Q: The target is an ASCH domain-containing protein from Nostocales: MKALSVRQPWAWAIIYALKNVENRGWPIHYRGDILIHAAKTCTKKEYQVAEEFGHCMGVVIPELISLRRGQVIGIVTIVDCQFSQVASGWGMPGQYHWKLENPREITPIPYIGQLGIFEVPDDLVREAIAHNQI

The starting binder is a nanobody, numbered sequentially along its chain: QVQLQESGGGLVQPGGSLRLSCAASGLTIDRSLMSWYRQAPGKERELVATTAGGGLFIQYADSVKGRFTISRDNAKNTVSLQMNSLKPEDTAVYYCNLRTFRNRRIPDYWGQGTQVTVSS

Here is the predicted structure of the unmutated complex.
């Protein structure tokens, strides 16, 4: 199943805080479900910068130590991709806005992330989904 | 009622400096994304700079990085843009923008704009 690595706390915000735009410097043509992988690396400074932005969006960000990292944490659906010079909601100016819908958590899957879009074995994903639904 | 009032625009020679200011009323900016945008004739409005909250989150357009500095004064409820080493291509109407979480929404507020002209 396709996966995308996202740095914390942004990965958390996609799954739990209705962050419905992923900002990238490159467009995506894929449409459908994608796994959200929380990247392993997150510095205290990166966390504090993102916390400031989250507060402006009305979101209370969990403490850094409580955020999952190096794991697949959920599934979201990519429904559109548009470039915008102007901010809109979670969308940052001058970037491709990957429009996201239907965020849902799964039982976390420890996994080494990669740059860009990568694959996670389907049997691991089915097991994590089945466990969460039961 | 939220209002944004820009000031500091004008005519300046290439290599000169200007300082734009944006005063907000109707809410405090300490939990807001404050931005400067610009629009030249016949072009789309584009980001110049953005700052959030306590000022740790800062973003600049590549075309102004190193020449422009965004700053905020939450006590005065203002955001400023120091523009140095100005070029003719910086000529545009500059707009202040405020985005914040309010009443379960994330509304945008815009100023009326201030003209910056860089010309001999």
């Amino acid at each position: 199943m396709k996966a995308l690595s996202v740095r914390q706390p942004w990965a958390w915000a996609i799954i739990y805080a209705l962050k419905n735009v992923e900002n990238r410097g490159w467009p995506i043509h894929y449409r459908g479900d994608i796994l959200i992988h929380a990247a392993k690396t997150c510095t205290k400074k990166e966390y504090q910068v993102a916390e400031e932005f989250g507060h402006c969006m009305g979101v209370v960000i969990p403490e850094l130590i409580s955020l999952r990292r190096g794991q697949v944490i959920g599934i979201v659906t990519i429904v559109d991709c548009q470039f915008s010079q102007v901010a809109s909601g979670w969308g940052m100016p001058g970037q491709y806005h990957w429009k996201l819908e239907n965020p849902r958590e799964i039982t976390p899957i420890p996994y080494i992330g990669q740059l860009g879009i990568f694959e996670v074995p389907d049997d691991l994903v089915r097991e994590a989904i089945a466990h969460n639904q039961i | 009622q939220v209002q944004l009032q820009e000031s500091g625009g004008g005519l300046v020679q290439p290599g000169g400096s200007l300082r734009l200011s944006c005063a907000a009323s109707g809410l405090t900016i300490d939990r807001s994304l404050m931005s400067w945008y610009r629009q030249a004739p016949g072009k789309e409005r584009e980001l110049v700079a953005t700052t959030a909250g306590g000022g740790l989150f800062i973003q600049y357009a590549d075309s102004v990085k190193g020449r422009f500095t965004i700053s905020r004064d939450n006590a005065k409820n203002t955001v400023s843009l120091q523009m140095n080493s100005l070029k003719p291509e910086d000529t545009a109407v500059y707009y202040c923008n405020l985005r914040t979480f309010r009443n379960r929404r994330i509304p945008d507020y815009w100023g009326q704009g201030t003209q910056v002209t860089v010309s001999s």

All structures and binding outcomes here are predictions, not measurements.

In the first trial, what does D108Q in the binder's CDR3 do?

A: The predicted effect is positive. D108 has no steady contact with the target, whereas glutamine hydrogen-bonds to the backbone of target A87, probably helped by its longer reach and its ability to donate a hydrogen. Binder A52 also comes to rest against target E52, and binder I106 against target G89. This variant becomes the incumbent, the design on which further replacements are made.

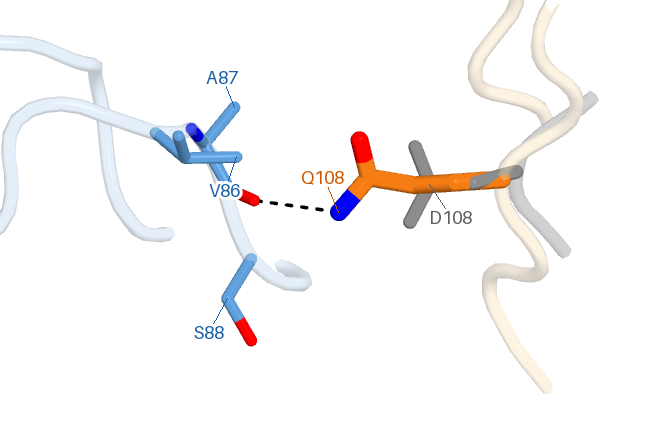
D108Q beside target V86, A87 and S88, with the old side chain gray, the new one orange and target residues blue. The close-ups each come from a single predicted structure, whose polar contacts are dashed; some don't hold up in repeat predictions, and the text doesn't count them.

Q: What about L56Y/F101N, in CDR2 and CDR3?

A: The pair is expected to enhance affinity and is carried forward. Leucine lies against target Q48 and E52; the larger tyrosine also reaches K45 and V49 on that helix and hydrogen-bonds to Q48. Binder N101 keeps phenylalanine's contacts with target C56, M57 and G58, adding a hydrogen bond to the M57 backbone. Binder G54 loses its backbone bond to target E52. Either replacement could account for the gain.

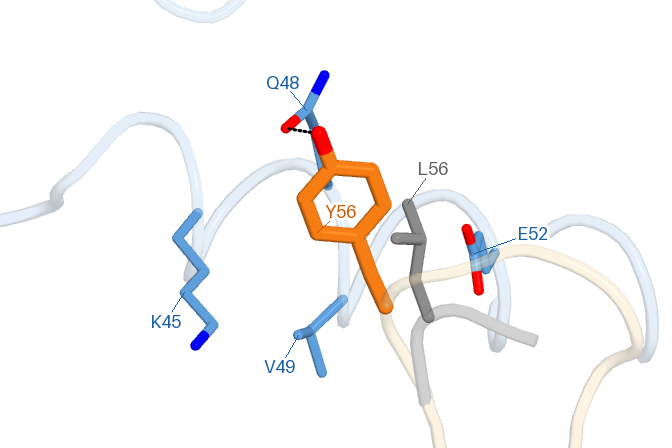
L56Y with target K45, Q48, V49 and E52.

Q: How does G55R/R99L/I106F fare?

A: Its predicted effect is positive, making it the incumbent. In CDR2, R55 keeps glycine's backbone hydrogen bond to target E52. In CDR3, L99 still touches target A87 but gives up arginine's bond to G89, and F106 covers target M57 and G89 as isoleucine does. Binder L33 loses target C56, and binder N101 loses C56 and G58. The contacts don't explain the gain, though a better nonpolar fit is possible.

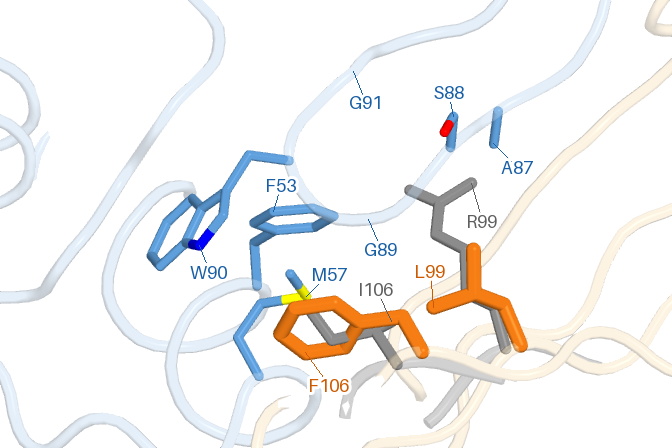
R99L/I106F near target F53, M57 and the loop from A87 to G91.

Q: And F106K on its own?

A: It is expected to reduce affinity, so F106 stays. The ring rests on target M57 and G89, while lysine finds no lasting partner, and binder L99 also slips off target A87. This patch seems to suit a nonpolar side chain better than a charged one.

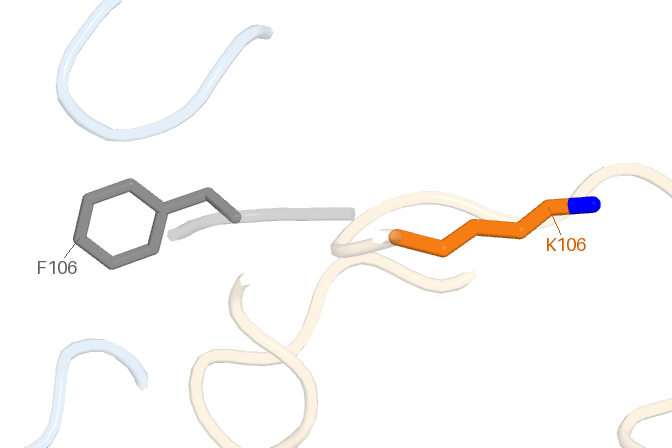
F106K, with the old binder laid onto the new pose.

Q: What happens with R55H/F106M?

A: The predicted effect is negative, and the incumbent stands. Binder H55 retains the backbone bond to target E52, and M106 meets target M57 and G89 just as phenylalanine does, so the contacts offer no explanation. Flexible methionine may fit less snugly than a flat ring, but the histidine could equally be responsible.

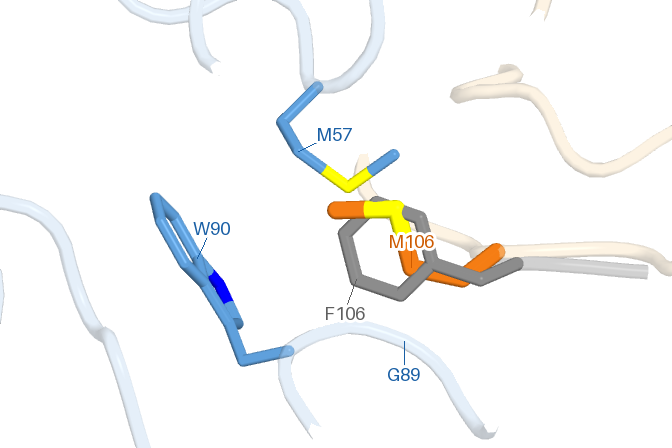
F106M beside target M57, G89 and W90.

Q: What comes of Y56L/F106I, which restores two starting residues?

A: Affinity is expected to be greatly reduced, and neither is kept. Leucine still lies along target Q48, V49 and E52 but cannot make tyrosine's hydrogen bond to Q48. Isoleucine retains target M57 and G89. Binder L99 gains target G89 and binder N101 recovers C56 and G58, without making up the difference. One or both aromatic rings appear to matter.

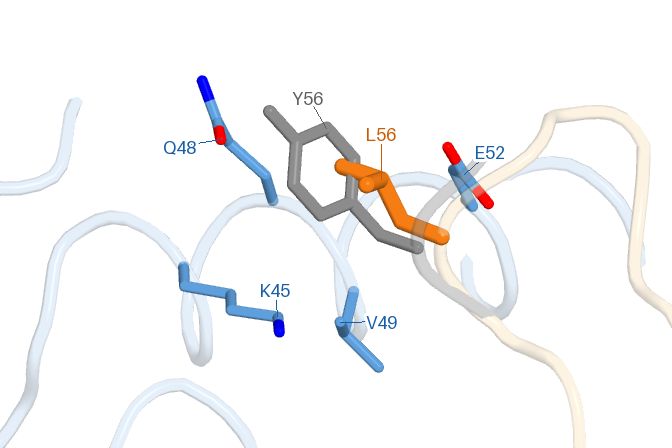
Y56L against target K45, Q48, V49 and E52.

Q: How about D30S/F57Y, in CDR1 and CDR2?

A: The predicted effect is neutral, leaving the incumbent in place. Binder position 30 only grazes target H55 with either side chain. Y57 sits against target V49, F53 and M92 and keeps the backbone bond to E52, as phenylalanine does, suggesting room for the extra hydroxyl. New contacts from binder L47 to target Q85 and binder T50 to target P93 bring no evident benefit.

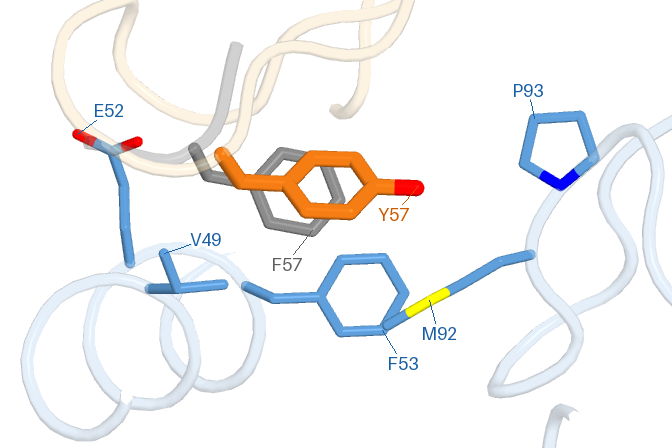
F57Y among target V49, E52, F53, M92 and P93.

Q: What does the trial of R31Y/Y56L/L99F show?

A: A strongly negative predicted effect, so it is set aside. In CDR1, R31 hydrogen-bonds to both the side chain and backbone of target H55; tyrosine merely leans on it. Y56L again removes the bond to target Q48, and binder A52 parts from target E52. F99 spreads from target A87 onto S88 and G89. The lost hydrogen bonds are a plausible cause, but the replacements' shares can't be separated.

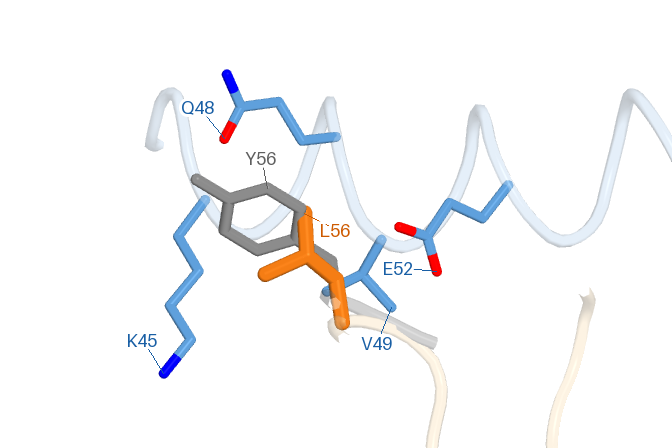
Y56L alongside target K45, Q48, V49 and E52.

Q: What does L33F do in CDR1?

A: Predicted affinity stays about the same, and the incumbent keeps L33. Leucine touches target F53, while phenylalanine extends to C56 and M57 as well. The site apparently accepts a larger nonpolar group without rewarding it.

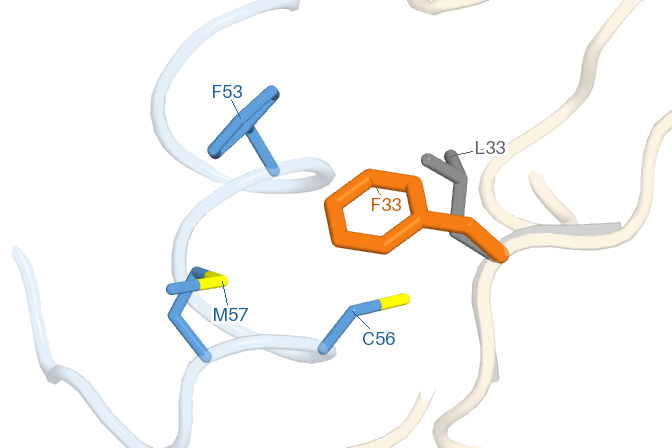
L33F with target F53, C56 and M57.

Q: And R104G in CDR3?

A: Here the predicted effect is neutral, so the incumbent is unchanged. Arginine rests against target L18, and glycine, lacking a side chain, makes no stable contact. That interaction probably contributes little.

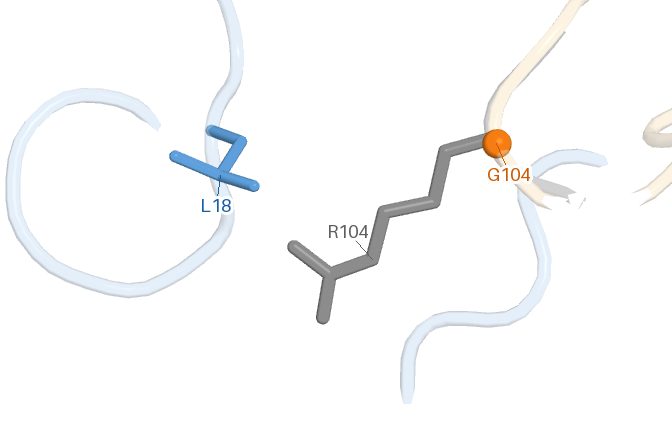
R104G near target L18.

Q: How does L33D/L99W turn out?

A: It is expected to reduce affinity sharply and is dropped. In the incumbent, L33 meets target F53 and L99 meets target A87. The variant cannot be placed reliably on the target, so its contacts are unknown. A charge beside F53 may be costly, or tryptophan may be too bulky next to A87.

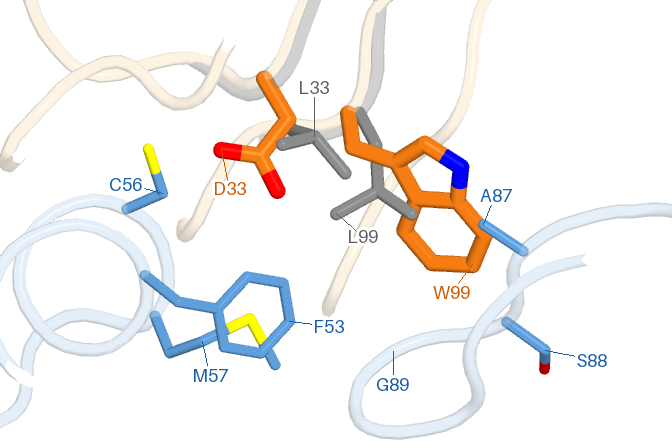
L33D/L99W laid onto the earlier design's pose, with target F53, C56, M57, A87, S88 and G89.

Q: What about G54Q/Y56L/F57T, all in CDR2?

A: The predicted effect is strongly negative, and none is retained. Binder position 54 hardly reaches target E52 either way. L56 stays against the helix but lacks the hydrogen bonds to target Q48 and E52. T57 loses phenylalanine's whole hold on target V49, F53 and M92, along with its backbone bond to E52. Small, polar threonine probably cannot fill that nonpolar site, although Y56L may share the blame.

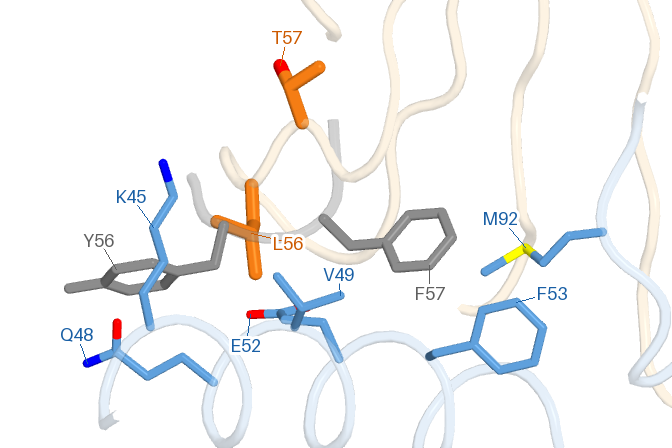
Y56L/F57T with target K45, Q48, V49, E52, F53 and M92.

Q: What follows from L33E/R55L/Y56E?

A: A large reduction in affinity is expected, so the incumbent holds. Its L33 touches target F53, its R55 bonds through the backbone to target E52, and its Y56 lies along the same helix. No trustworthy binding arrangement emerges for the variant. The glutamates plausibly suit nonpolar surfaces poorly, and the one at position 56 could repel target E52.

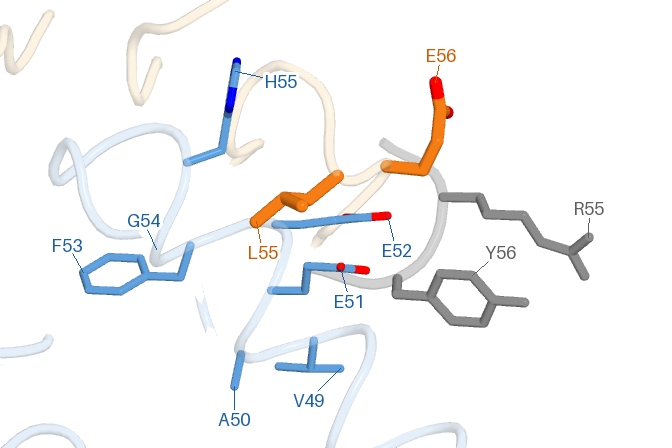
R55L/Y56E laid onto the earlier design's pose, with target residues V49 through H55.

Q: And A52L/G54Y in CDR2?

A: Their predicted effect is strongly negative, and they are not adopted. Binder A52 sits against target E52, which binder G54 just brushes. The variant's placement is too uncertain to give contacts, but larger side chains here may crowd the loop away from the helix.

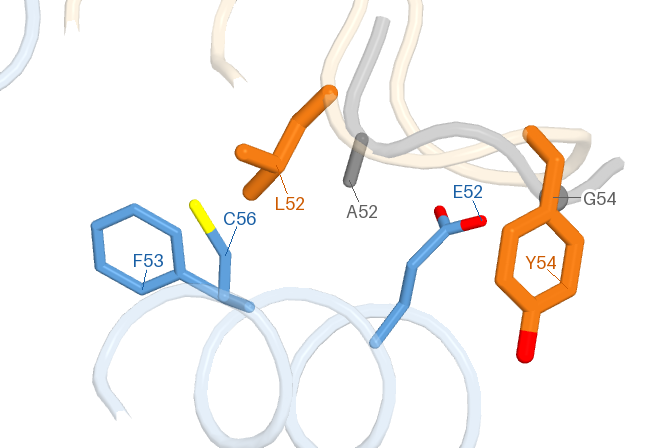
A52L/G54Y near target E52, F53 and C56.

Q: What does D30S/L33F/N101K do?

A: It is expected to leave affinity essentially unchanged, so the incumbent remains. S30, like aspartate, only skims target H55, and F33 again adds target C56 and M57. K101 touches target M57 and hydrogen-bonds to its backbone as asparagine does, suggesting that either donor can serve.

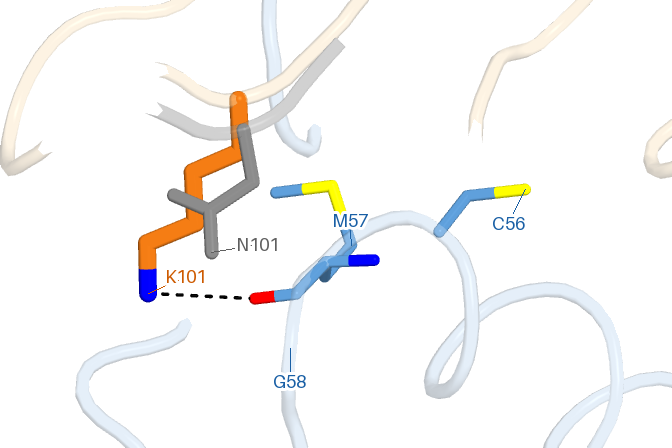
N101K beside target C56, M57 and G58.

Q: Which design is best overall?

A: The one from the third trial, carrying G55R/L56Y/R99L/F101N/I106F/D108Q. Together these replacements are expected to enhance affinity greatly over the start, and the interface is modelled with confidence.

Its sequence is: QVQLQESGGGLVQPGGSLRLSCAASGLTIDRSLMSWYRQAPGKERELVATTAGGRYFIQYADSVKGRFTISRDNAKNTVSLQMNSLKPEDTAVYYCNLLTNRNRRFPQYWGQGTQVTVSS

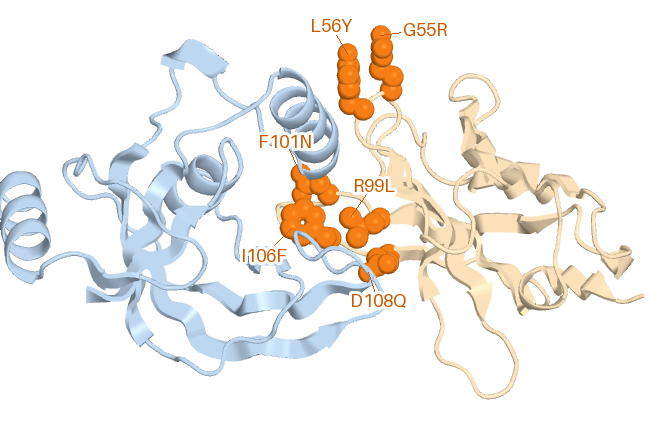
The whole final complex, with the target pale blue, the binder pale orange and side chains that differ from the start as orange spheres.

Q: What does this target want from a binder?

A: The predictions favor aromatic rings on its nonpolar patches, supported by hydrogen bonds. In CDR2, that means Y56 along target Q48, V49 and E52, and phenylalanine or tyrosine at 57 against target V49, F53 and M92. In CDR3, they favor F106 over target M57 and G89, and Q108 bonding to the backbone of target A87. Of these preferences, only Q108 over aspartate and F106 over lysine rest on single replacements; the others are inferred from combinations.

The favored design also has R31 bonding to target H55, L99 against target A87, and framework Y37, L47 and W110 covering target V86 and P93 between them, though those framework residues are never varied. Binder position 33 accepts leucine or phenylalanine, and positions 30, 101 and 104 show some latitude.

The predictions disfavor lysine at binder position 106, and combinations that put acids at 33 or 56, remove the rings at 56 or 57, enlarge 52 and 54 together, or place a bulky aromatic at 99. Added contacts alone do not reliably enhance predicted affinity.